User: Which surface of ribosomal protein uL23 does this antibody Fv cover?

Target: MSAKAQHYDVIRKPIITEKSTMASENGAVVFEVSIDSNKPQIKEAVESLFGVKVKAVNTTITKGKVKRFRGQLGKRKDVKKAYVTLEEGNTIDVSTGL

Starting antibody: VH: QVQLVQSGAEVKKPGSSVKVSCKASGGIFRRSVVSWVRQAPGQGLEWMGGIMPIYGLTNYAQKFQGRVTITADESTSTAYMELSSLRSEDTAVYYCARREGPSEDDAGKTIWGQGTMVTVSS VL: DIQMTQSPSTLSASVGDRVTITCRASQSITGNFAWYQQKPGKAPKLLIYKASSLQSGVPSRFSGSGSGTEFTLTISSLQPDDFATYYCQQNSVLRWTFGGGTKVEIK

In silico complex, binder last:
Amino acid sequence: MSAKAQHYDVIRKPIITEKSTMASENGAVVFEVSIDSNKPQIKEAVESLFGVKVKAVNTTITKGKVKRFRGQLGKRKDVKKAYVTLEEGNTIDVSTGL
Amino acid sequence: QVQLVQSGAEVKKPGSSVKVSCKASGGIFRRSVVSWVRQAPGQGLEWMGGIMPIYGLTNYAQKFQGRVTITADESTSTAYMELSSLRSEDTAVYYCARREGPSEDDAGKTIWGQGTMVTVSS
Amino acid sequence: DIQMTQSPSTLSASVGDRVTITCRASQSITGNFAWYQQKPGKAPKLLIYKASSLQSGVPSRFSGSGSGTEFTLTISSLQPDDFATYYCQQNSVLRWTFGGGTKVEIK
């Protein structure tokens, strides 16, 4: 299955942090994903973009903070993260080059 | 069609660095996967690392970890490979290779640059 | 890392011969598997991808087969133009491994 443009719309970027490195050691990879995506869409996108089999997807949403600018309320965007567990024998080897 | 043009041959001293460029024409560069492969005289092909520009993701072969840096400039559709702390055994032809994307079907669209000879001598 | 053992390292054959080159992986290959041809002074040329898919412009005498840990490149009737070194390759997204190469000598 070839990657499609909509898969790039679902998977926004991989997240490389100390916490996500620990998840990778347990067979999970962390991504920032589209806020309106669901677990099946995330699974399909990861499988198509990276050529792997996904065992499970767990998501979290971090709510954006409300800020005032010139007396008007503004809100930073919510961030959705996906913790993607791969089937045995599958890996996504990535680094930021740091 | 997609073409890859690499920078010209270089002669370097041990301990210095080299940065080879790979300019792509055609295709969607940011969604491509660019790899760097070297070949010492009379030897086989050796993968050094690669980059997926859309995510800024890199991976390096263990042998080169810490000495190689691969980057991409989307505005010029150019990938770069920099190898530091050069030794005489780094004398090789350095190739870039590009595929349109990460999927198995995109592997059939892999093309290679012409190669860049890097000579490291005292 | 996956290791690729390619055999034979050198092969002599006559024009018209059926030639078989084998590549064995240290682990089961779930990603993409490819075969390349390289002539002296030239960049590698892709022949086969996805283990058995023939690249556009490659003569039909070339074929690939295999899965798991064992893969084969076959040239059904060797031609003078087929004198070259052949490399197997596995690739996943941002990780490649090449075999050691097979030099095919015509005669």

Reply: It covers a largely hydrophobic patch formed by target Tyr8, Ile11, Pro14, Leu49 and Phe50, plus the loop from Asp93 to Ser95. Numbering is sequential along each chain. All structures and effects on binding here are predicted, not measured. Each variant is compared with the baseline, the best design so far.

User: What happens with heavy-chain Tyr55→Phe and Leu57→Met?

Reply: Tyr55 touches target Tyr8, Ile11 through Pro14, Leu49 and Phe50, and hydrogen-bonds to the Ile11 backbone. Leu57 rests on target Pro14 and Val94. The variant ranks lower, with no reliable pose. Phenylalanine lacks the hydroxyl that probably makes that bond.

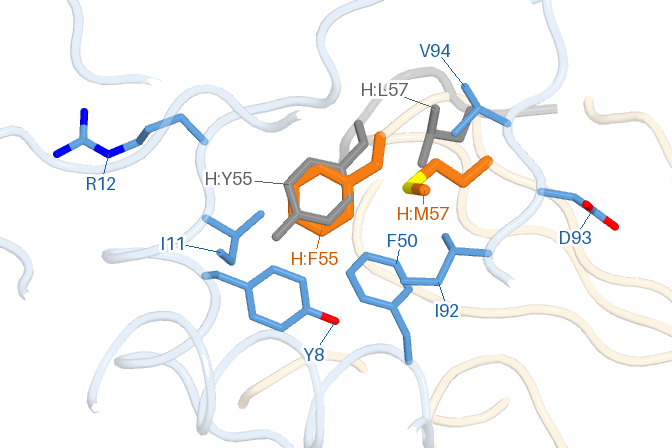
Heavy-chain Tyr55→Phe and Leu57→Met near target Ile11 and Val94, with old side chains gray, new ones orange and target residues blue. Each close-up shows one of several predicted models, with close polar atoms joined by dashes; the discussion ignores those that don't recur across predictions.

User: And heavy-chain Tyr55→Phe with Ser103→Glu?

Reply: Besides Tyr55, this replaces a serine touching target Ser2. Computed binding drops sharply, and the pose is uncertain. The missing hydroxyl is again a suspect, though the added charge may contribute.

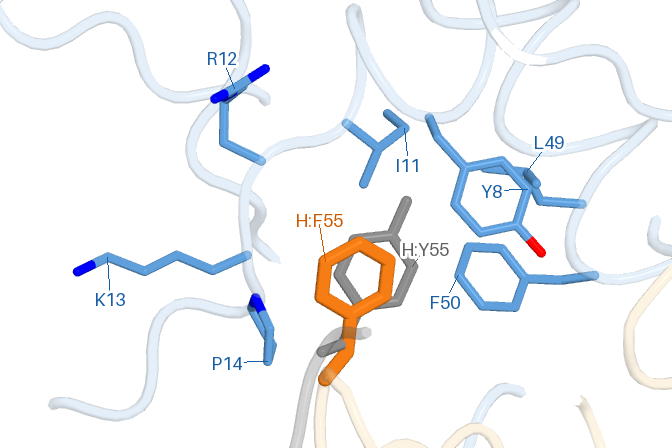
Heavy-chain Tyr55→Phe near target Ile11, Pro14 and Phe50.

User: What about heavy-chain Leu57→Phe and Pro102→Val?

Reply: Leu57 meets target Pro14 and Val94, while Pro102 meets target Ala3 and Leu49. The pair is predicted to be very harmful, leaving no dependable pose. The ring may crowd its site, or losing proline may loosen CDR-H3.

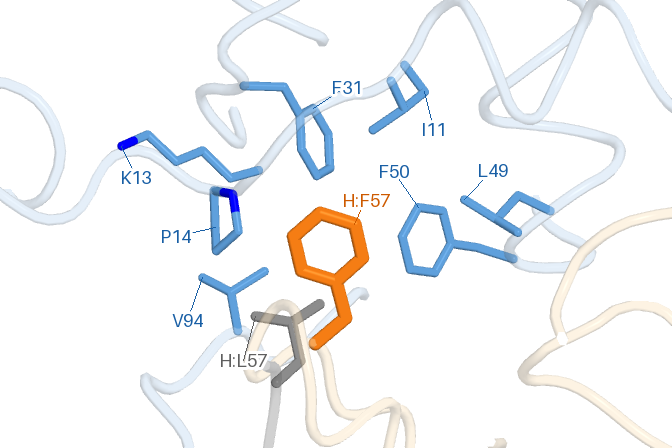
Heavy-chain Leu57→Phe near target Pro14, Phe50 and Val94.

User: Heavy-chain Arg31→Val with light-chain Val93→Leu?

Reply: Arg31 lies against target Tyr8, and Val93 against target Phe50. This ranks far lower and cannot be placed confidently. Valine may be too short to reach Tyr8, or leucine too bulky beside Phe50.

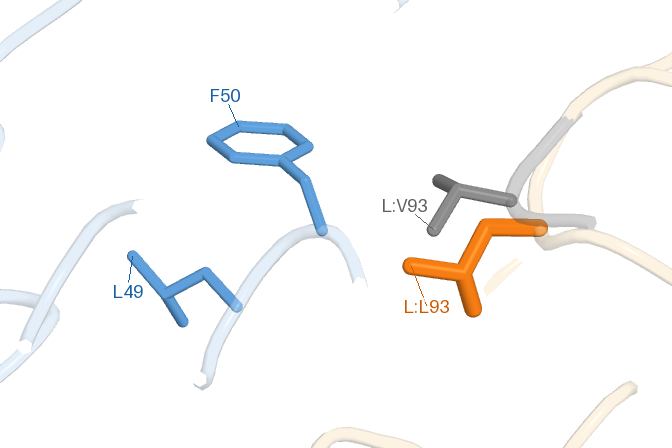
Light-chain Val93→Leu, overlaid on the earlier pose, near target Leu49 and Phe50.

User: Heavy-chain Thr58→Ile with light-chain Thr30→Ile?

Reply: Thr58 hydrogen-bonds to target Ser95, and Thr30 has no steady contact. Together the mutations are predicted to be harmless but no improvement, so the baseline stays. Ile58 bonds to Ser95 backbone to backbone and touches target Gly97, while Ile30 grazes target Gly51, Lys53 and Asn90. A backbone bond could explain why threonine's hydroxyl seems dispensable.

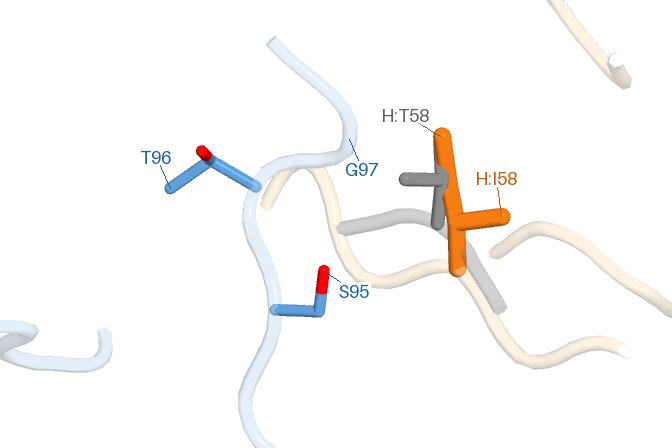
Heavy-chain Thr58→Ile beside target Ser95, Thr96 and Gly97.

User: How about heavy-chain Ile54→Lys, Tyr55→Pro, Gly56→Phe and Thr58→Arg?

Reply: Ile54 touches target Tyr8, Tyr55 sits in the patch, and Gly56 grazes target Ser95, to which Thr58 bonds. These mutations are expected to reduce affinity, and no convincing pose emerges. Adding proline while removing glycine could reshape CDR-H2.

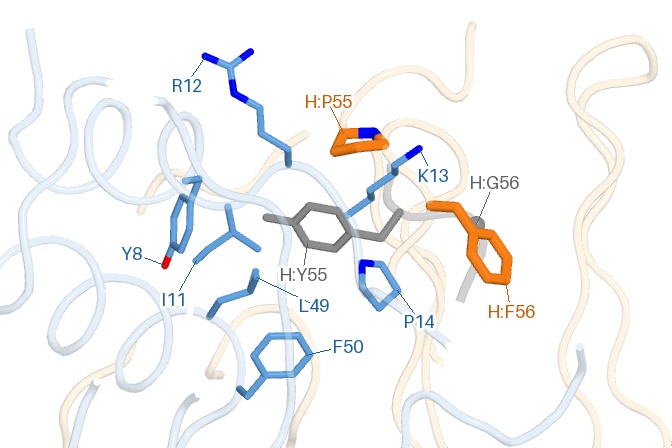
Heavy-chain Tyr55→Pro and Gly56→Phe near target Tyr8, Ile11 and Pro14.

User: Heavy-chain Arg31→Phe and Tyr55→Met?

Reply: Both original residues touch target Tyr8, with Tyr55 also bonding to target Ile11. Computed binding falls steeply, and the pose is unresolved. Methionine is hydrophobic but offers neither ring nor hydroxyl, a plausible cause.

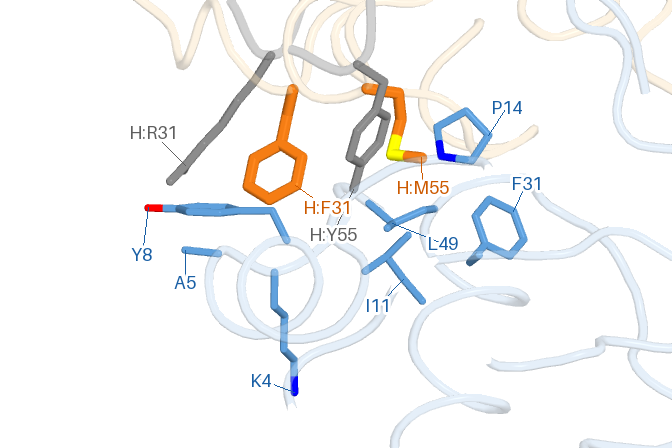
Heavy-chain Tyr55→Met and Arg31→Phe near target Tyr8 and Ile11.

User: Heavy-chain Tyr55→Leu and Leu57→Val?

Reply: The originals share contact with target Pro14. The variant ranks much lower, without a trustworthy pose. Two smaller side chains probably leave the patch underfilled.

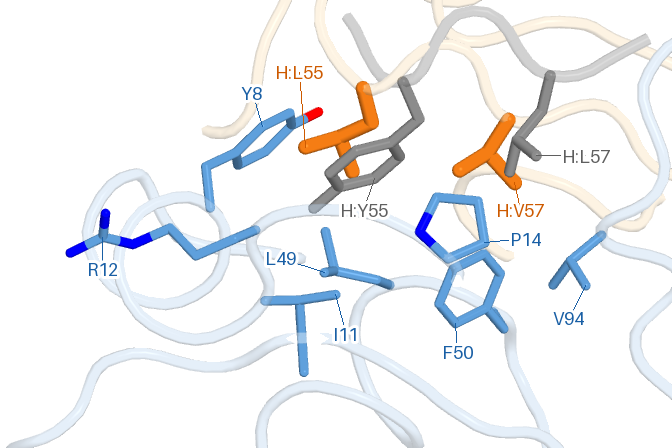
Heavy-chain Tyr55→Leu and Leu57→Val near target Pro14, Phe50 and Val94.

User: Heavy-chain Val34→Ile with Tyr55→Phe?

Reply: Val34 makes no steady target contact, whereas Tyr55 bonds to target Ile11. A large loss of affinity is expected, and the placement is uncertain. Tyr55→Phe has now fared poorly with three different partners, pointing toward the hydroxyl.

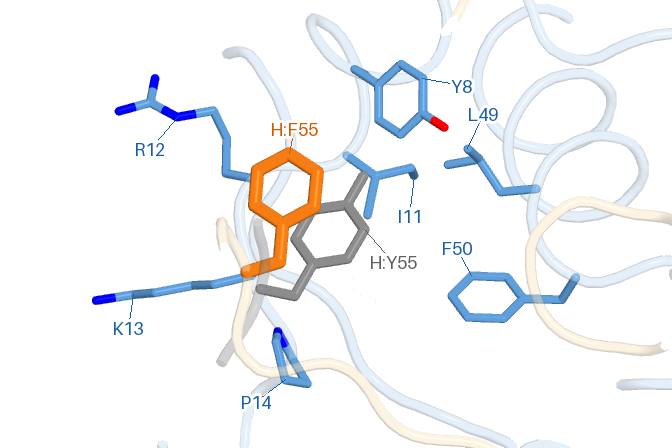
Heavy-chain Tyr55→Phe near target Tyr8, Ile11 and Pro14.

User: Heavy-chain Tyr55→Leu, Gly56→Leu, Leu57→Gln and Pro102→Met?

Reply: The first three span the patch and reach target Ser95, and Pro102 touches target Ala3 and Leu49. The set is predicted to be severely harmful, with no settled pose. Losing tyrosine and putting polar glutamine on a hydrophobic surface could both matter.

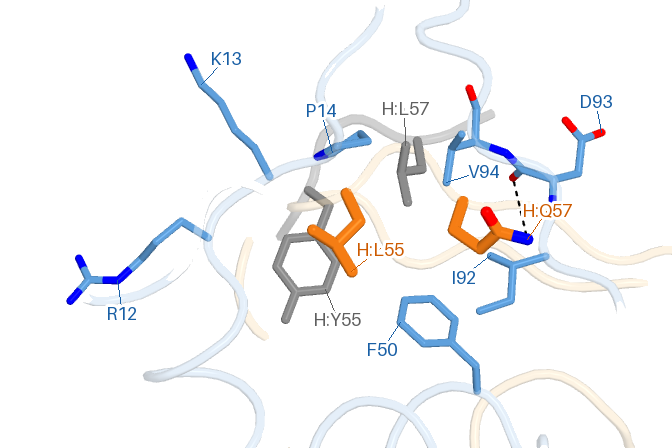
Heavy-chain Tyr55→Leu and Leu57→Gln near target Pro14, Phe50 and Val94.

User: Heavy-chain Val34→Ile with Thr58→Trp?

Reply: Val34 has no steady target partner, and Thr58 bonds to target Ser95. Computed binding goes up, making this the baseline. Trp58 forms a backbone-to-backbone bond with Ser95 and lies against it and target Thr96, while Ile34 still makes no steady contact. Heavy-chain Asn59 gains a bond to the target's Asp93 backbone, and light-chain Thr30 one to target Asn90. The broad indole covering the loop may explain the gain, though neither mutation appears alone.

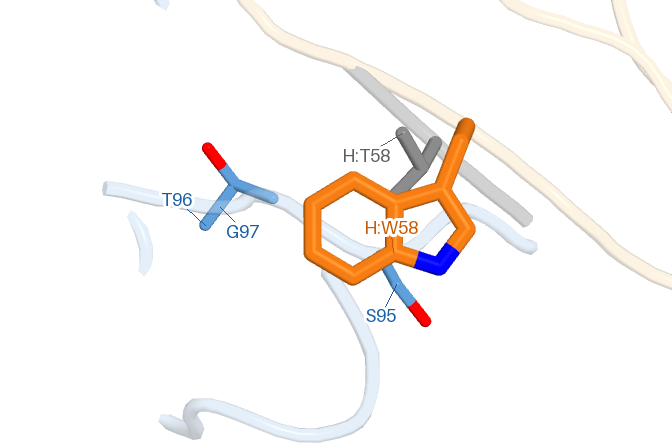
Heavy-chain Thr58→Trp beside target Ser95, Thr96 and Gly97.

User: Heavy-chain Ser103→Ala with light-chain Thr30→Ile?

Reply: In this baseline Ser103 has no steady contact, and Thr30 touches and bonds to target Asn90. The variant ranks higher, so both mutations carry forward. Ala103 makes a backbone-to-backbone bond with target Ser48, while Ile30 still touches Asn90 without the bond. Alanine may let CDR-H3 settle closer, but the credit cannot be divided.

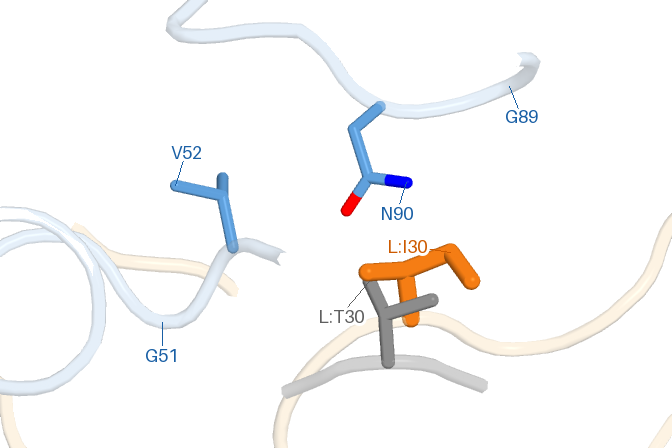
Light-chain Thr30→Ile near target Gly51 and Asn90.

User: Heavy-chain Asn59→Asp and Asp105→Glu?

Reply: Asn59 bonds to the target's Asp93 backbone, and Asp105 has no steady contact. Computed binding goes down a long way. Asp59 puts a negative charge beside Asp93, so repulsion is the likely cause, while Glu105 only brushes target Ser2. The pose shifts, losing bonds to target Tyr8 and Thr96 and a contact with Phe50.

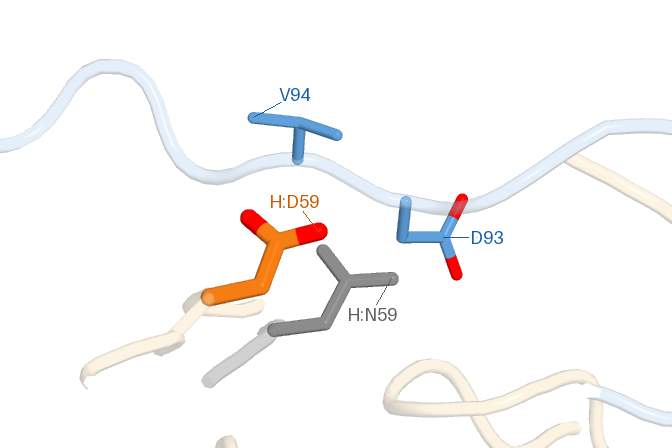
Heavy-chain Asn59→Asp near target Asp93 and Val94.

User: Heavy-chain Asp105→Asn with light-chain Ile30→Glu?

Reply: Asp105 lacks a steady partner, and Ile30 rests on target Asn90. This is predicted to be harmful. Asn105 finds no partner either, and Glu30 merely grazes target Lys53. The lost packing may matter, with no salt bridge to compensate.

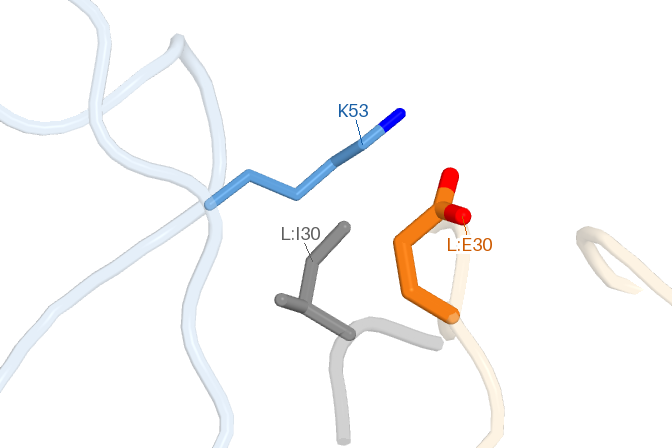
Light-chain Ile30→Glu near target Lys53, with the old binder overlaid on the new pose.

User: Heavy-chain Trp58→His and Ala103→Thr?

Reply: Trp58 covers target Ser95 through Gly97, and Ala103 bonds to target Ser48. The variant ranks lower. His58 keeps the backbone bond but covers only Ser95, while Thr103 loses its bond and brushes target Ala5. The pose shifts, trading several contacts. A smaller ring and a branched side chain may each fit less well.

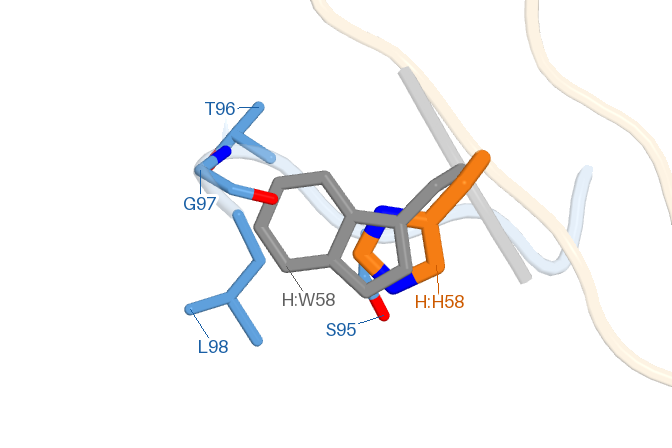
Heavy-chain Trp58→His beside target Ser95, Thr96 and Gly97.

User: Heavy-chain Pro53→Ile, Glu104→Asp and Gly108→Ala, with light-chain Gly31→Thr?

Reply: Gly31 grazes target Gly51, and the others have no steady contact. The combination is expected to enhance affinity and becomes the baseline. Only Asp104 engages the target, forming a salt bridge and backbone hydrogen bond with Lys4 and bonding to Ser48. Heavy-chain Met52 and Pro102 gain contacts with target Phe50 and Tyr8, respectively, while heavy-chain Tyr55 leaves Tyr8 and backbone bonds to target Tyr8 and Thr96 disappear. The shorter acid may position its charge better, though the other mutations could help shape the loops.

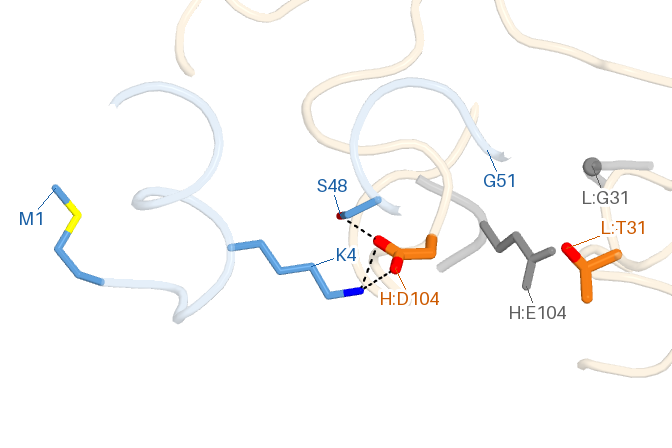
Heavy-chain Glu104→Asp and light-chain Gly31→Thr with target Lys4, Ser48 and Gly51.

User: Heavy-chain Tyr55→Arg, Arg99→Lys and Gly101→Tyr, with light-chain Leu94→His?

Reply: Tyr55 sits in the patch, bonded to target Ile11, and Arg99 has no steady contact. Gly101 grazes target Tyr8, and Leu94 grazes target Asp93 and Val94. The result ranks far lower, with no credible pose. Arginine probably suits a hydrophobic site beside target Arg12 and Lys13 poorly, but any of the four could contribute.

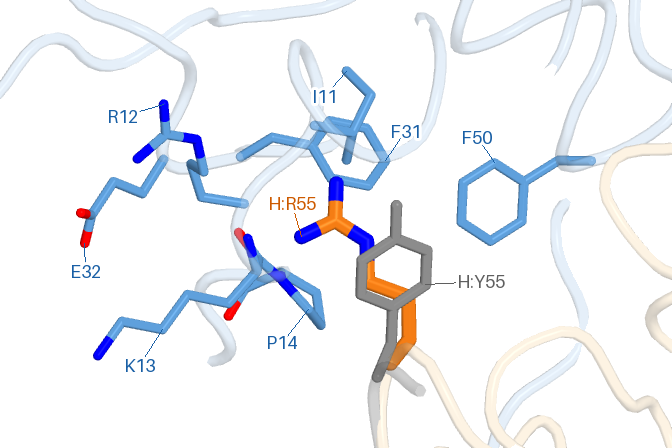
Heavy-chain Tyr55→Arg, overlaid on the earlier pose, near target Ile11, Arg12 and Lys13.

User: Which design is best overall?

Reply: The one carrying heavy-chain Val34→Ile, Pro53→Ile, Thr58→Trp, Ser103→Ala, Glu104→Asp and Gly108→Ala, with light-chain Thr30→Ile and Gly31→Thr. It ranks far higher than the start, with a confidently predicted interface.

Its sequence: VH: QVQLVQSGAEVKKPGSSVKVSCKASGGIFRRSVISWVRQAPGQGLEWMGGIMIIYGLWNYAQKFQGRVTITADESTSTAYMELSSLRSEDTAVYYCARREGPADDDAAKTIWGQGTMVTVSS VL: DIQMTQSPSTLSASVGDRVTITCRASQSIITNFAWYQQKPGKAPKLLIYKASSLQSGVPSRFSGSGSGTEFTLTISSLQPDDFATYYCQQNSVLRWTFGGGTKVEIK

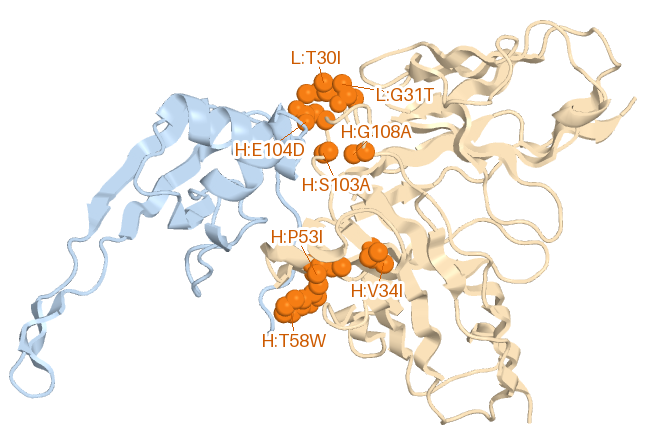
The final complex, target pale blue and binder pale orange, with mutated side chains as orange spheres.

User: What does this target want from a binder?

Reply: The predictions favor heavy-chain Tyr55 in the hydrophobic patch, bonded to the target's Ile11 backbone, with heavy-chain Met52 and Leu57 and light-chain Val93 against target Phe50. Heavy-chain Arg31, Ile54 and Pro102 cover target Tyr8.

At the edges, they favor a broad aromatic at heavy-chain 58 over target Ser95, a small residue at heavy-chain 103 by target Ser48, and aspartate at heavy-chain 104 facing target Lys4. Target Asp93 is met by neutral heavy-chain Asn59 and a salt bridge from light-chain Arg95.

They argue against replacing heavy-chain Tyr55 or Leu57, and against acids at heavy-chain 59 or light-chain 30. Because mutations always come in groups, each preference remains an inference.